User: Here are a target and an antibody Fv designed against it. How does the starting design sit?

Target, a C2H2-type domain-containing protein from the Asgard group: MSLDEIPNQITVSLGRRGFDPIHPKQCSKCGNPNQSRLKLLEKIEQDKVIHEKGEKSTIDYKIQCLNCQNIFYIRLQHLIHYQEDEEKRVTTKVNILDVNKNDLGWLGNY

Starting design: VH: EVKLEESGGGLVQPGGSMKLSCAASGFTFSKVSMDWVRQSPEKGLEWVAEIRNKKKDYAIHYAESVKGRFTVSRDDSKSSVYLQMNSLRAEDTGIYYCSGKSFDYWGQGTLVTVSA VL: QVVLTQSPGIMSASPGEKVTITCSASSSDLFLYWFQQKPGTSPKLWIYSESNLSSGVPARFRGSGSGTSYSLTISRMEAEDAATYYCQQIFEDPRTFGGGTKLEIK

Structure prediction before any mutation:
Amino acid sequence: MSLDEIPNQITVSLGRRGFDPIHPKQCSKCGNPNQSRLKLLEKIEQDKVIHEKGEKSTIDYKIQCLNCQNIFYIRLQHLIHYQEDEEKRVTTKVNILDVNKNDLGWLGNY
Amino acid sequence: EVKLEESGGGLVQPGGSMKLSCAASGFTFSKVSMDWVRQSPEKGLEWVAEIRNKKKDYAIHYAESVKGRFTVSRDDSKSSVYLQMNSLRAEDTGIYYCSGKSFDYWGQGTLVTVSA
Amino acid sequence: QVVLTQSPGIMSASPGEKVTITCSASSSDLFLYWFQQKPGTSPKLWIYSESNLSSGVPARFRGSGSGTSYSLTISRMEAEDAATYYCQQIFEDPRTFGGGTKLEIK
Repeated sequence: MSLDEIPNQITVSLGRRGFDPIHPKQCSKCGNPNQSRLKLLEKIEQDKVIHEKGEKSTIDYKIQCLNCQNIFYIRLQHLIHYQEDEEKRVTTKVNILDVNKNDLGWLGNY
Repeated sequence: EVKLEESGGGLVQPGGSMKLSCAASGFTFSKVSMDWVRQSPEKGLEWVAEIRNKKKDYAIHYAESVKGRFTVSRDDSKSSVYLQMNSLRAEDTGIYYCSGKSFDYWGQGTLVTVSA
Repeated sequence: QVVLTQSPGIMSASPGEKVTITCSASSSDLFLYWFQQKPGTSPKLWIYSESNLSSGVPARFRGSGSGTSYSLTISRMEAEDAATYYCQQIFEDPRTFGGGTKLEIK
């Protein structure tokens, strides 16, 4: 069980001047970006939500920062919108949550 | 180039009827589900009806506000979708758009005014 | 049915100003679309699947949100951004739109 399913960086959407890649694997409190200092405590998979027009699945990675002992979550949501004739739109949203699962913000999509 | 063109709008009295048409080109019409969406200043955009493509057996869905009064249909040989509106009410006034492929395609709209 | 509540209903912004428009949903686990509409034209799909910009949409636009709270943000307002913006959900029937936010340039 590892953090490898979370990308090391996300390019924020098209065309933003002075691109700042987002690095999702960082502590929500101290900002520590060193992945060797982030301990995965638990991978929590929610049941897939399925509608006629699409799917949403959610995975929460519970993480402890070994530098400041903060416990937080990185949430991946896989979003699939079924188009006509087997075409589909796919995206993965990345959010960061505090220990109580309060949403601290959207980090980016890929 | 995808093109959708609505027609058939106009002035109608409450309780009256009207039929809208939407002619399509630039894509394989029989493979695309079509929607009607209306717009008014008071309510903004409001989904009205869907008719699915041939693969989905032309399944039809309506907004509750129009169910029983409106009928959507399509003719794939003419690349056209239709909206028959009966028992019209003042609150049905608005610009009616045809839209397709999960709202990727939009026509220019046709104005329907229901007024005494 | 799912109710989408947009806020504010109308706002003005000066060139260069950051703009945030919100869309609040009555249920979670939805996919959110955003449309831009200028007077006399049909709506245009602007942001799909909550945060993906449609082709040709300027990078100053950003979609975000999760759960029941979603937003459209313009990092630096431009005159051409003056329009009405609608959120929409399409995964629960009946499909529903928000009430719209009219954005004006000062």

Advisor: All structures and binding outcomes here come from computation, not from measurement. Numbering is sequential along each chain, with no antibody scheme.

The Fv lies across the target's strands and neighbouring loops. Heavy-chain S33, N53, K55 and K101 meet the target's acidic E84–E87 stretch, and heavy-chain D104 pairs with target R89. Light-chain F31, Y33 and I90 gather around target H81, while light-chain F91 rests on target H51 and G54. Light-chain CDR-L2 and framework residues reach target K93, W106 and N109. This design is the initial running best, against which a candidate is judged.

User: If heavy-chain S33F goes in, is the complex more or less stable?

Advisor: About equally stable, by prediction. This CDR-H1 serine hydrogen-bonds to target E84, whereas phenylalanine only packs against it, and heavy-chain N53 also loses its bond to E84. The added packing may offset those losses. Serine stays.

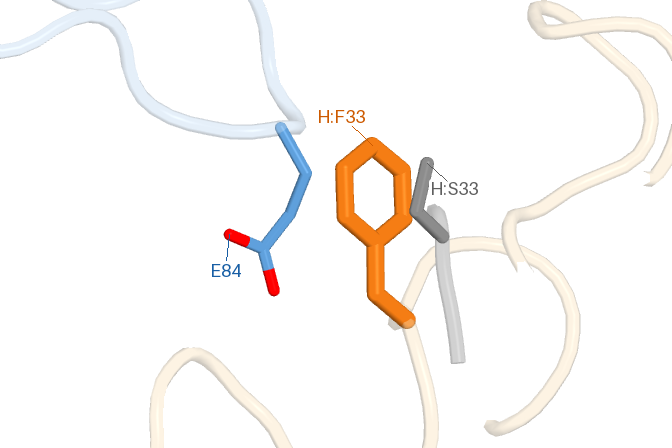
Heavy-chain S33F beside target E84, with the old side chain gray, the new one orange and target residues blue. Each close-up shows one of several predicted models, with close polar atoms joined by dashes; a bond that most other predictions lack is treated as absent in the text.

User: Any binding benefit from heavy-chain N53K?

Advisor: None. It's a predicted liability. The CDR-H2 asparagine hydrogen-bonds to target E84, and with lysine the complex cannot be placed reliably. A positive charge looks suitable beside an acidic loop, but the shorter amide may fit the geometry better.

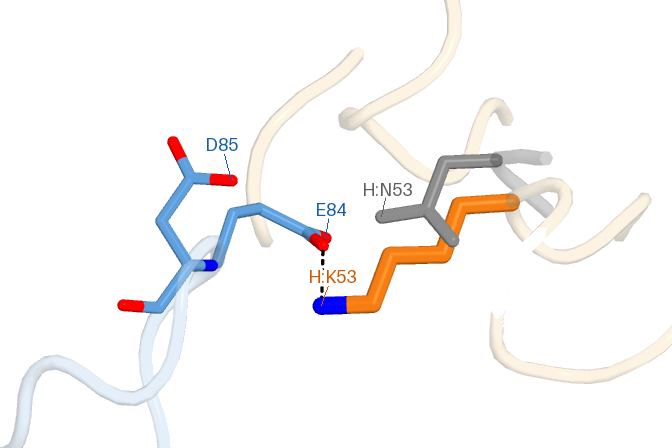
Heavy-chain N53K with target E84 and D85.

User: Does the binder bind better or worse after light-chain F91K?

Advisor: Worse, the prediction says. In CDR-L3, phenylalanine covers target H51 and G54 and makes a backbone hydrogen bond to H51. The lysine candidate has no dependable binding mode. It gives up a flat packing surface and brings positive charge near target K53, and either could matter.

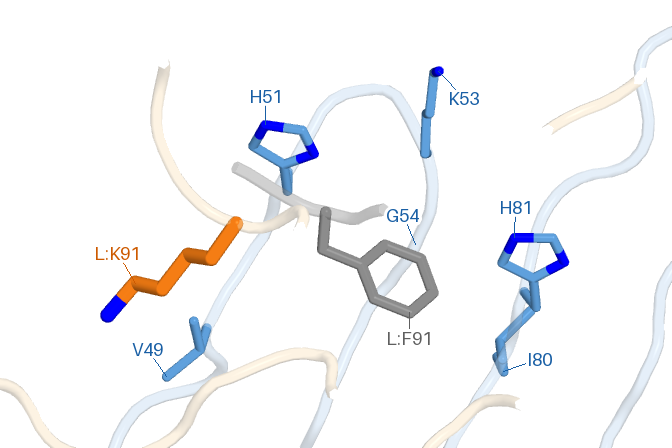
Light-chain F91K with target V49, H51, K53 and G54.

User: How does light-chain S49R/E50D/I90L change engagement with the target?

Advisor: It weakens predicted engagement. Beforehand, light-chain S49 grazes target L79, H81, R89 and T91, light-chain E50 forms salt bridges with target K56 and K93, and light-chain I90 packs against target H81. Afterwards the docking is uncertain. Arginine could crowd a basic surface and aspartate could fall short of the lysines, but the replacements cannot be judged separately.

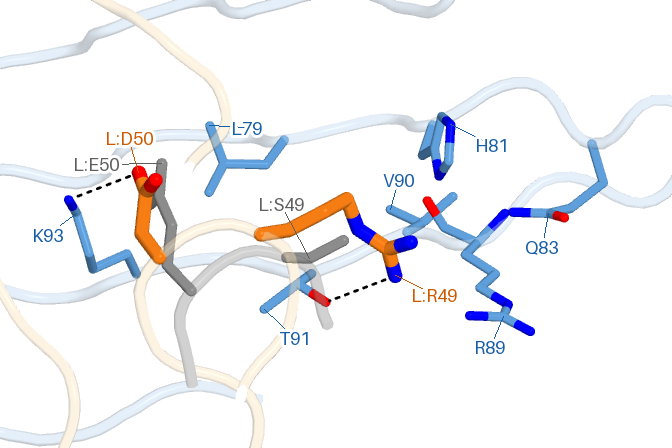
Light-chain S49R/E50D with target L79, H81, R89, T91 and K93.

User: Say whether heavy-chain D104G with light-chain L30T/F31W hurts or helps binding.

Advisor: It is expected to hurt. Heavy-chain D104 in CDR-H3 pairs with target R89. In CDR-L1, the L30 backbone bonds to target K56, and F31 lies across target E55, K56 and L79–H81. No clear arrangement emerges for the candidate. The missing carboxylate and the bulkier tryptophan are both plausible causes.

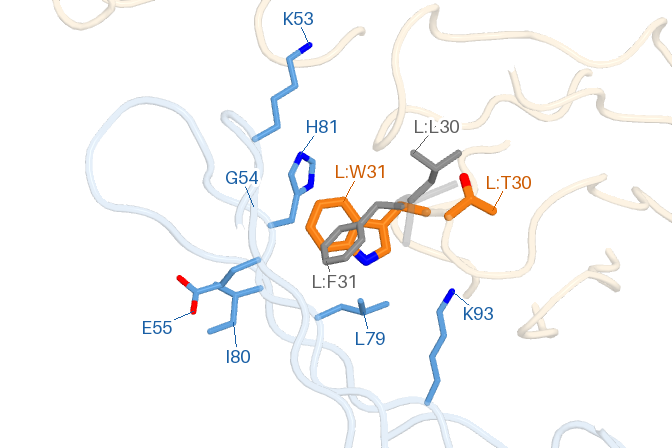
Light-chain L30T/F31W with target E55, L79, I80 and H81.

User: In which direction does heavy-chain D104R push binding?

Advisor: Downward, in the prediction. Aspartate's salt bridge partner is target R89, so this replacement sets one arginine opposite another. Repulsion is a likely reason, though the modelled complex is too uncertain to show it.

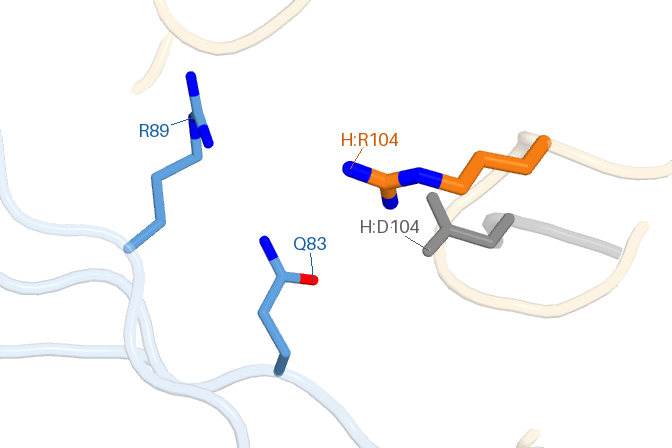
Heavy-chain D104R with target Q83 and R89.

User: With light-chain D93W, is the complex more or less stable?

Advisor: Less stable, as computed. This CDR-L3 aspartate has no consistent target contact, yet with tryptophan the Fv finds no convincing placement. The contacts don't explain the result, and the starting design remains the running best.

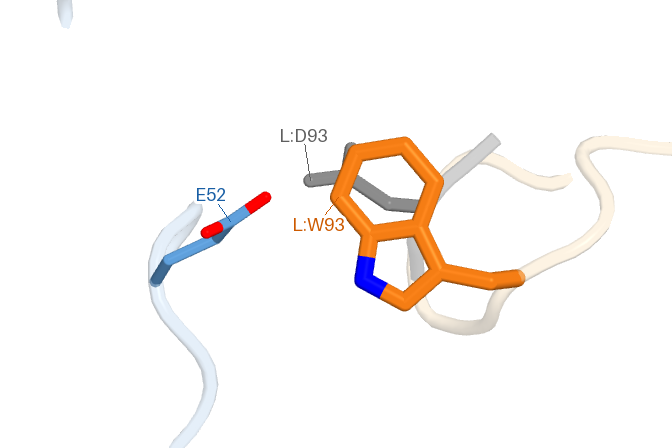
Light-chain D93W near target E52.

User: Does light-chain F31L bring any binding benefit?

Advisor: Yes, a large predicted benefit. Phenylalanine spreads over target E55, K56, L79, I80 and H81, whereas leucine concentrates on L79 and H81. Hydrogen bonds appear elsewhere: heavy-chain S102 to target H81, heavy-chain D104 to target Q83, and the light-chain S28 backbone to target K56. The smaller hydrophobic side chain may let both chains settle more snugly. This becomes the running best.

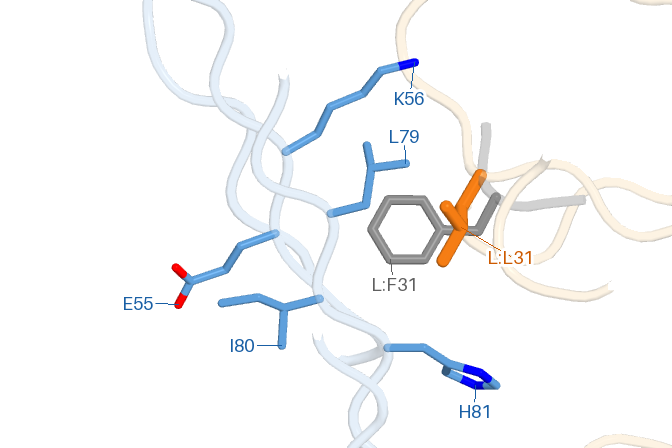
Light-chain F31L with target E55, K56, L79, I80 and H81.

User: Is binding better or worse after heavy-chain K101R?

Advisor: Worse, going by the prediction. Arginine keeps this CDR-H3 lysine's salt bridge with target E87 and adds packing on target Q83, but it also approaches the positive target R89. Heavy-chain N53 and S102 lose their hydrogen bonds to target E84 and H81. Lysine's smaller charged tip seems easier to accommodate.

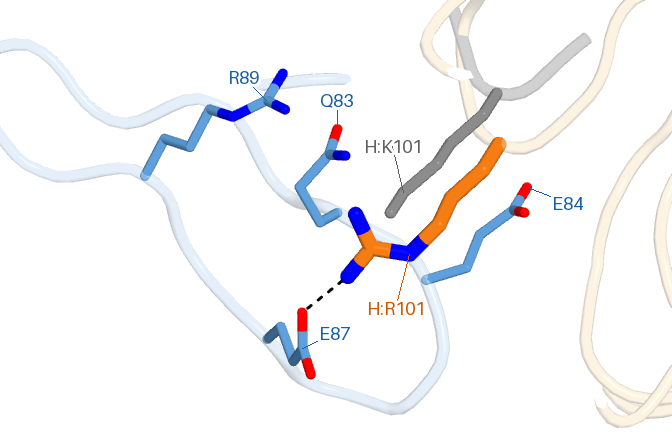
Heavy-chain K101R with target Q83, E84, E87 and R89.

User: What does heavy-chain K101N do to engagement?

Advisor: It greatly weakens predicted engagement. The short, neutral asparagine loses the salt bridge with target E87 and only brushes target Q83 and E84. Hydrogen bonds to target E84, K56 and N109 disappear elsewhere. Since arginine costs less, reach and positive charge both appear valuable here.

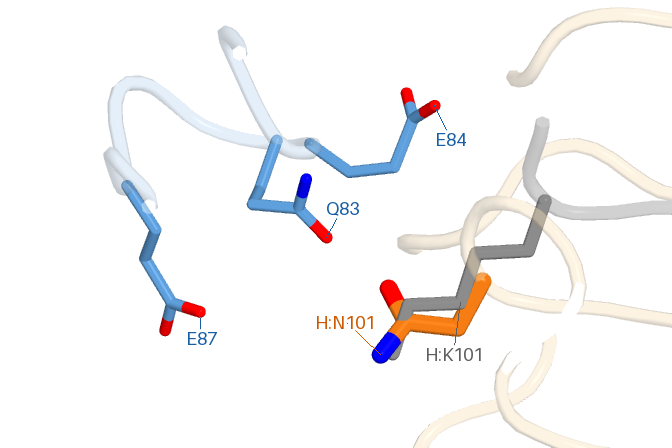
Heavy-chain K101N with target Q83, E84 and E87.

User: Does heavy-chain K101N with light-chain D29F/E50Y hurt or help?

Advisor: It hurts predicted binding badly. The candidate removes heavy-chain K101's pairing with target E87 and light-chain E50's with target K56 and K93, and it enlarges light-chain D29, which rests on target V49. Its position on the target is unresolved. K101N is already very costly alone, so this says little about the aromatic replacements.

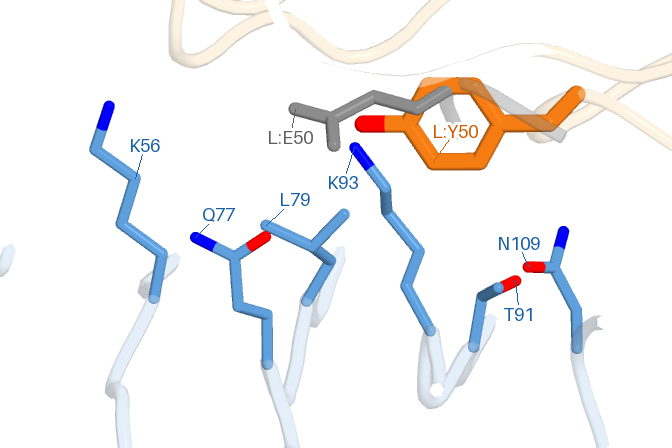
Light-chain E50Y with target K56, L79, T91 and K93.

User: Which way does light-chain F91P push binding?

Advisor: Downward, as modelled. In the running best, phenylalanine covers target V49, H51 and K53–K56. Proline touches only target H51 and K53, and the backbone hydrogen bond to H51 is gone. Together with the lysine result, this suggests the patch favors a broad, uncharged surface.

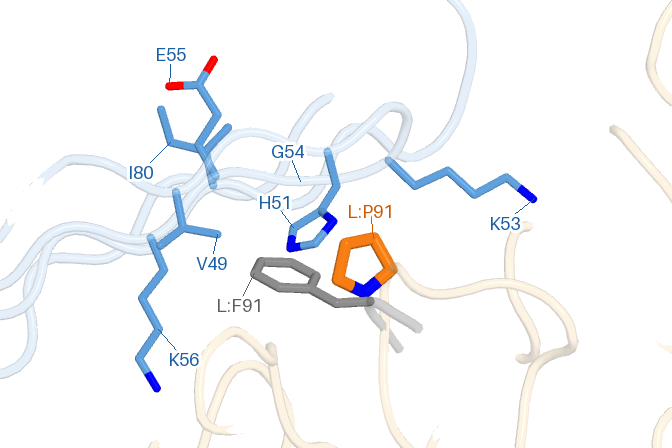
Light-chain F91P with target V49, H51 and K53–K56.

User: Does light-chain R95V leave the complex more or less stable?

Advisor: Predicted stability is about the same. This CDR-L3 arginine sits near the like-charged target K53, which valine hardly reaches. However, heavy-chain E50 loses its salt bridge with that lysine, and heavy-chain S102 its bond to target H81. The relief and the losses may cancel. Arginine stays.

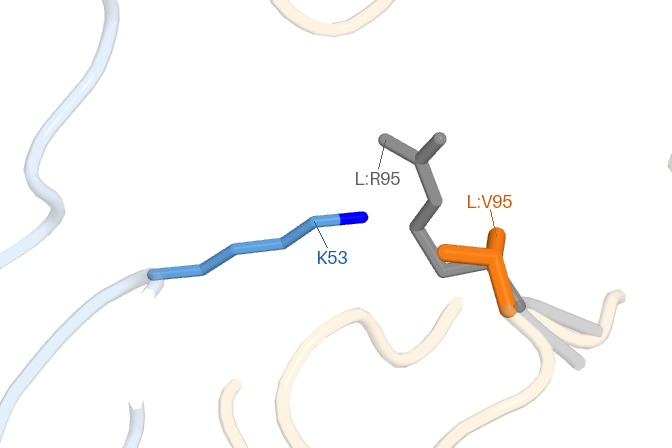
Light-chain R95V beside target K53.

User: Any benefit from heavy-chain K101H/S102T with light-chain F91D?

Advisor: None. It's a major predicted liability. Histidine trades the salt bridge with target E87 for hydrogen bonds to target Q83 and E87. Threonine leaves target H81 for Q83 and R89. Aspartate gives up the packing around target H51 and bonds to H81 instead. The Fv shifts, and heavy-chain R52 parts from target E52. The new polar contacts apparently cannot make up for the lost ones, though no single replacement can be blamed.

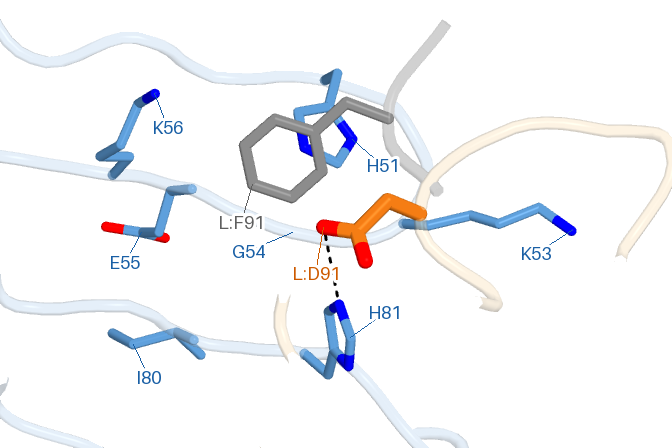
Light-chain F91D with target H51, K53–K56 and H81.

User: Does the binder do better or worse with heavy-chain R52N?

Advisor: Worse, in the prediction. This CDR-H2 arginine forms a salt bridge with target E52 while lying close to target K53. Asparagine merely skims K53, and the hydrogen bonds gained with light-chain F31L vanish. The salt bridge seems worth the nearby repulsion.

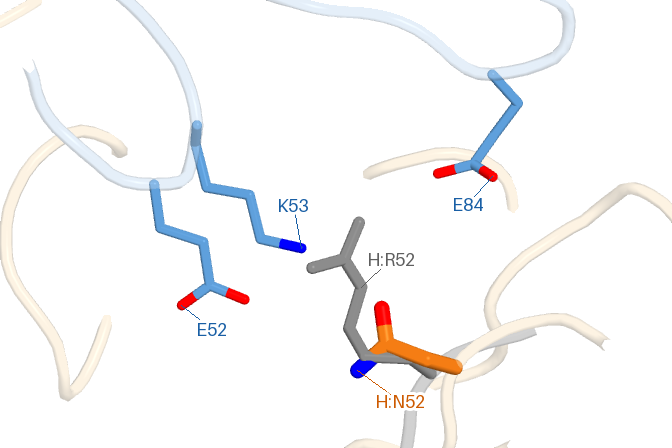
Heavy-chain R52N with target E52, K53 and E84.

User: How does heavy-chain D104Q with light-chain S51I/L53M change engagement?

Advisor: It sharply weakens computed engagement, with no trustworthy docking. Heavy-chain D104 holds target Q83 and R89. In CDR-L2, S51 packs on target K93 and W106 and bonds to target N109, while L53 has no regular partner. Losing the aspartate's charge would fit the earlier results at that position, but this candidate doesn't isolate it.

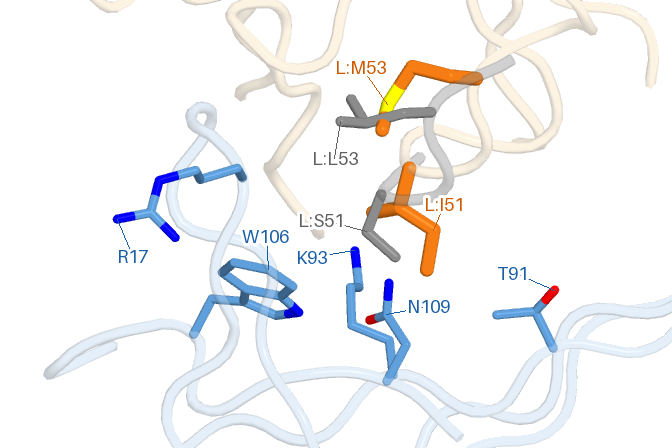
Light-chain S51I/L53M with target T91, K93, W106 and N109.

User: Does light-chain S51I alone hurt or help?

Advisor: It is predicted to help. Isoleucine gives up serine's contacts with target W106 and N109 and packs against target T91 and K93. Light-chain N52 and Y70 lose hydrogen bonds to target N109 and K56, so the nonpolar packing presumably outweighs several polar contacts. The previous candidate's loss therefore probably involves its other replacements. This is the new running best.

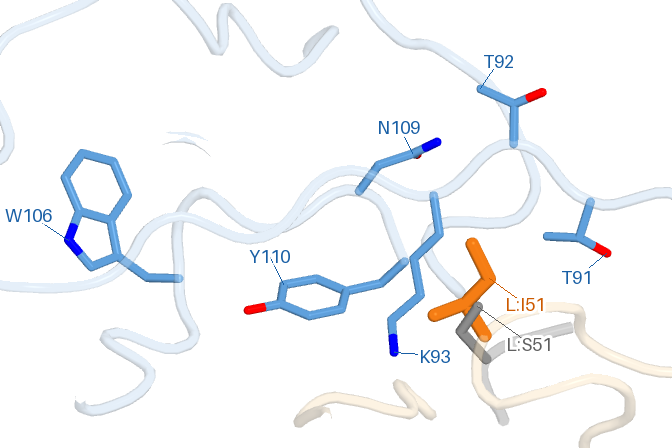
Light-chain S51I with target T91, K93, W106 and N109.

User: In which direction does light-chain Y33F/I51S/I90L push binding?

Advisor: Upward, by prediction, and it becomes the running best. Phenylalanine keeps packing on target H81 but drops tyrosine's hydrogen bonds to target H81 and R89. Leucine also keeps H81 and extends to target K53. The restored serine regains target W106 and N109, while light-chain N52 bonds to target N109 and light-chain D93 to target H51. Better nonpolar fit around H81 may be responsible, but the individual contributions are unknown.

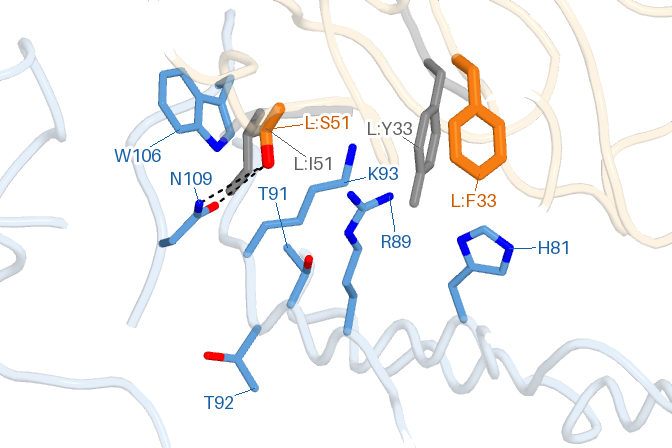
Light-chain Y33F/I51S with target H81, R89, T91, K93, W106 and N109.

User: Which design is best overall?

Advisor: That last candidate, which carries light-chain F31L/Y33F/I90L relative to the start. Its predicted binding is far better, and its interface is modelled with confidence.

Final design: VH: EVKLEESGGGLVQPGGSMKLSCAASGFTFSKVSMDWVRQSPEKGLEWVAEIRNKKKDYAIHYAESVKGRFTVSRDDSKSSVYLQMNSLRAEDTGIYYCSGKSFDYWGQGTLVTVSA VL: QVVLTQSPGIMSASPGEKVTITCSASSSDLLLFWFQQKPGTSPKLWIYSESNLSSGVPARFRGSGSGTSYSLTISRMEAEDAATYYCQQLFEDPRTFGGGTKLEIK

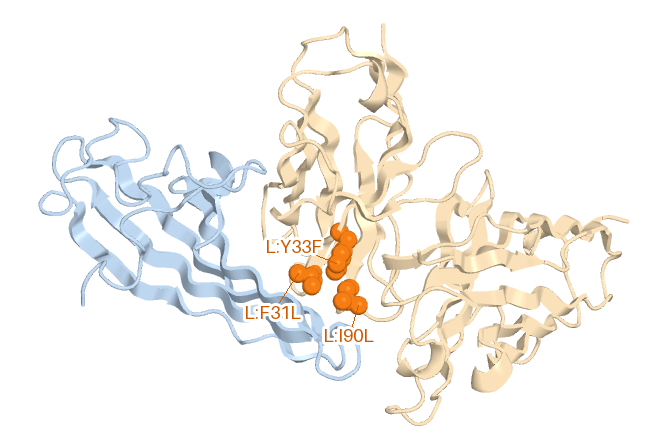
The whole final complex, with the target pale blue, the binder pale orange and side chains that differ from the start as orange spheres.

User: What does this target want from a binder?

Advisor: The predictions favor nonpolar packing around target L79 and H81. Leucine is clearly preferred over phenylalanine at light-chain 31, and light-chain F33 and L90 are supported as a pair. Light-chain 91 favors a broad aromatic against target H51 and its neighbours.

Around this packing, they favor matched charges: heavy-chain K101 for target E87, heavy-chain D104 for target R89 and heavy-chain R52 for target E52. Light-chain E50 also pairs with target K93, though it is never replaced alone. Heavy-chain N53 offers a short hydrogen-bonding side chain to target E84. There is more freedom at heavy-chain 33 and light-chain 95, and light-chain 51 accommodates serine or isoleucine.

They disfavor positive charge crowding target R89, neutralizing heavy-chain K101 or R52, lysine at heavy-chain 53, lysine or proline at light-chain 91, and tryptophan at light-chain 93.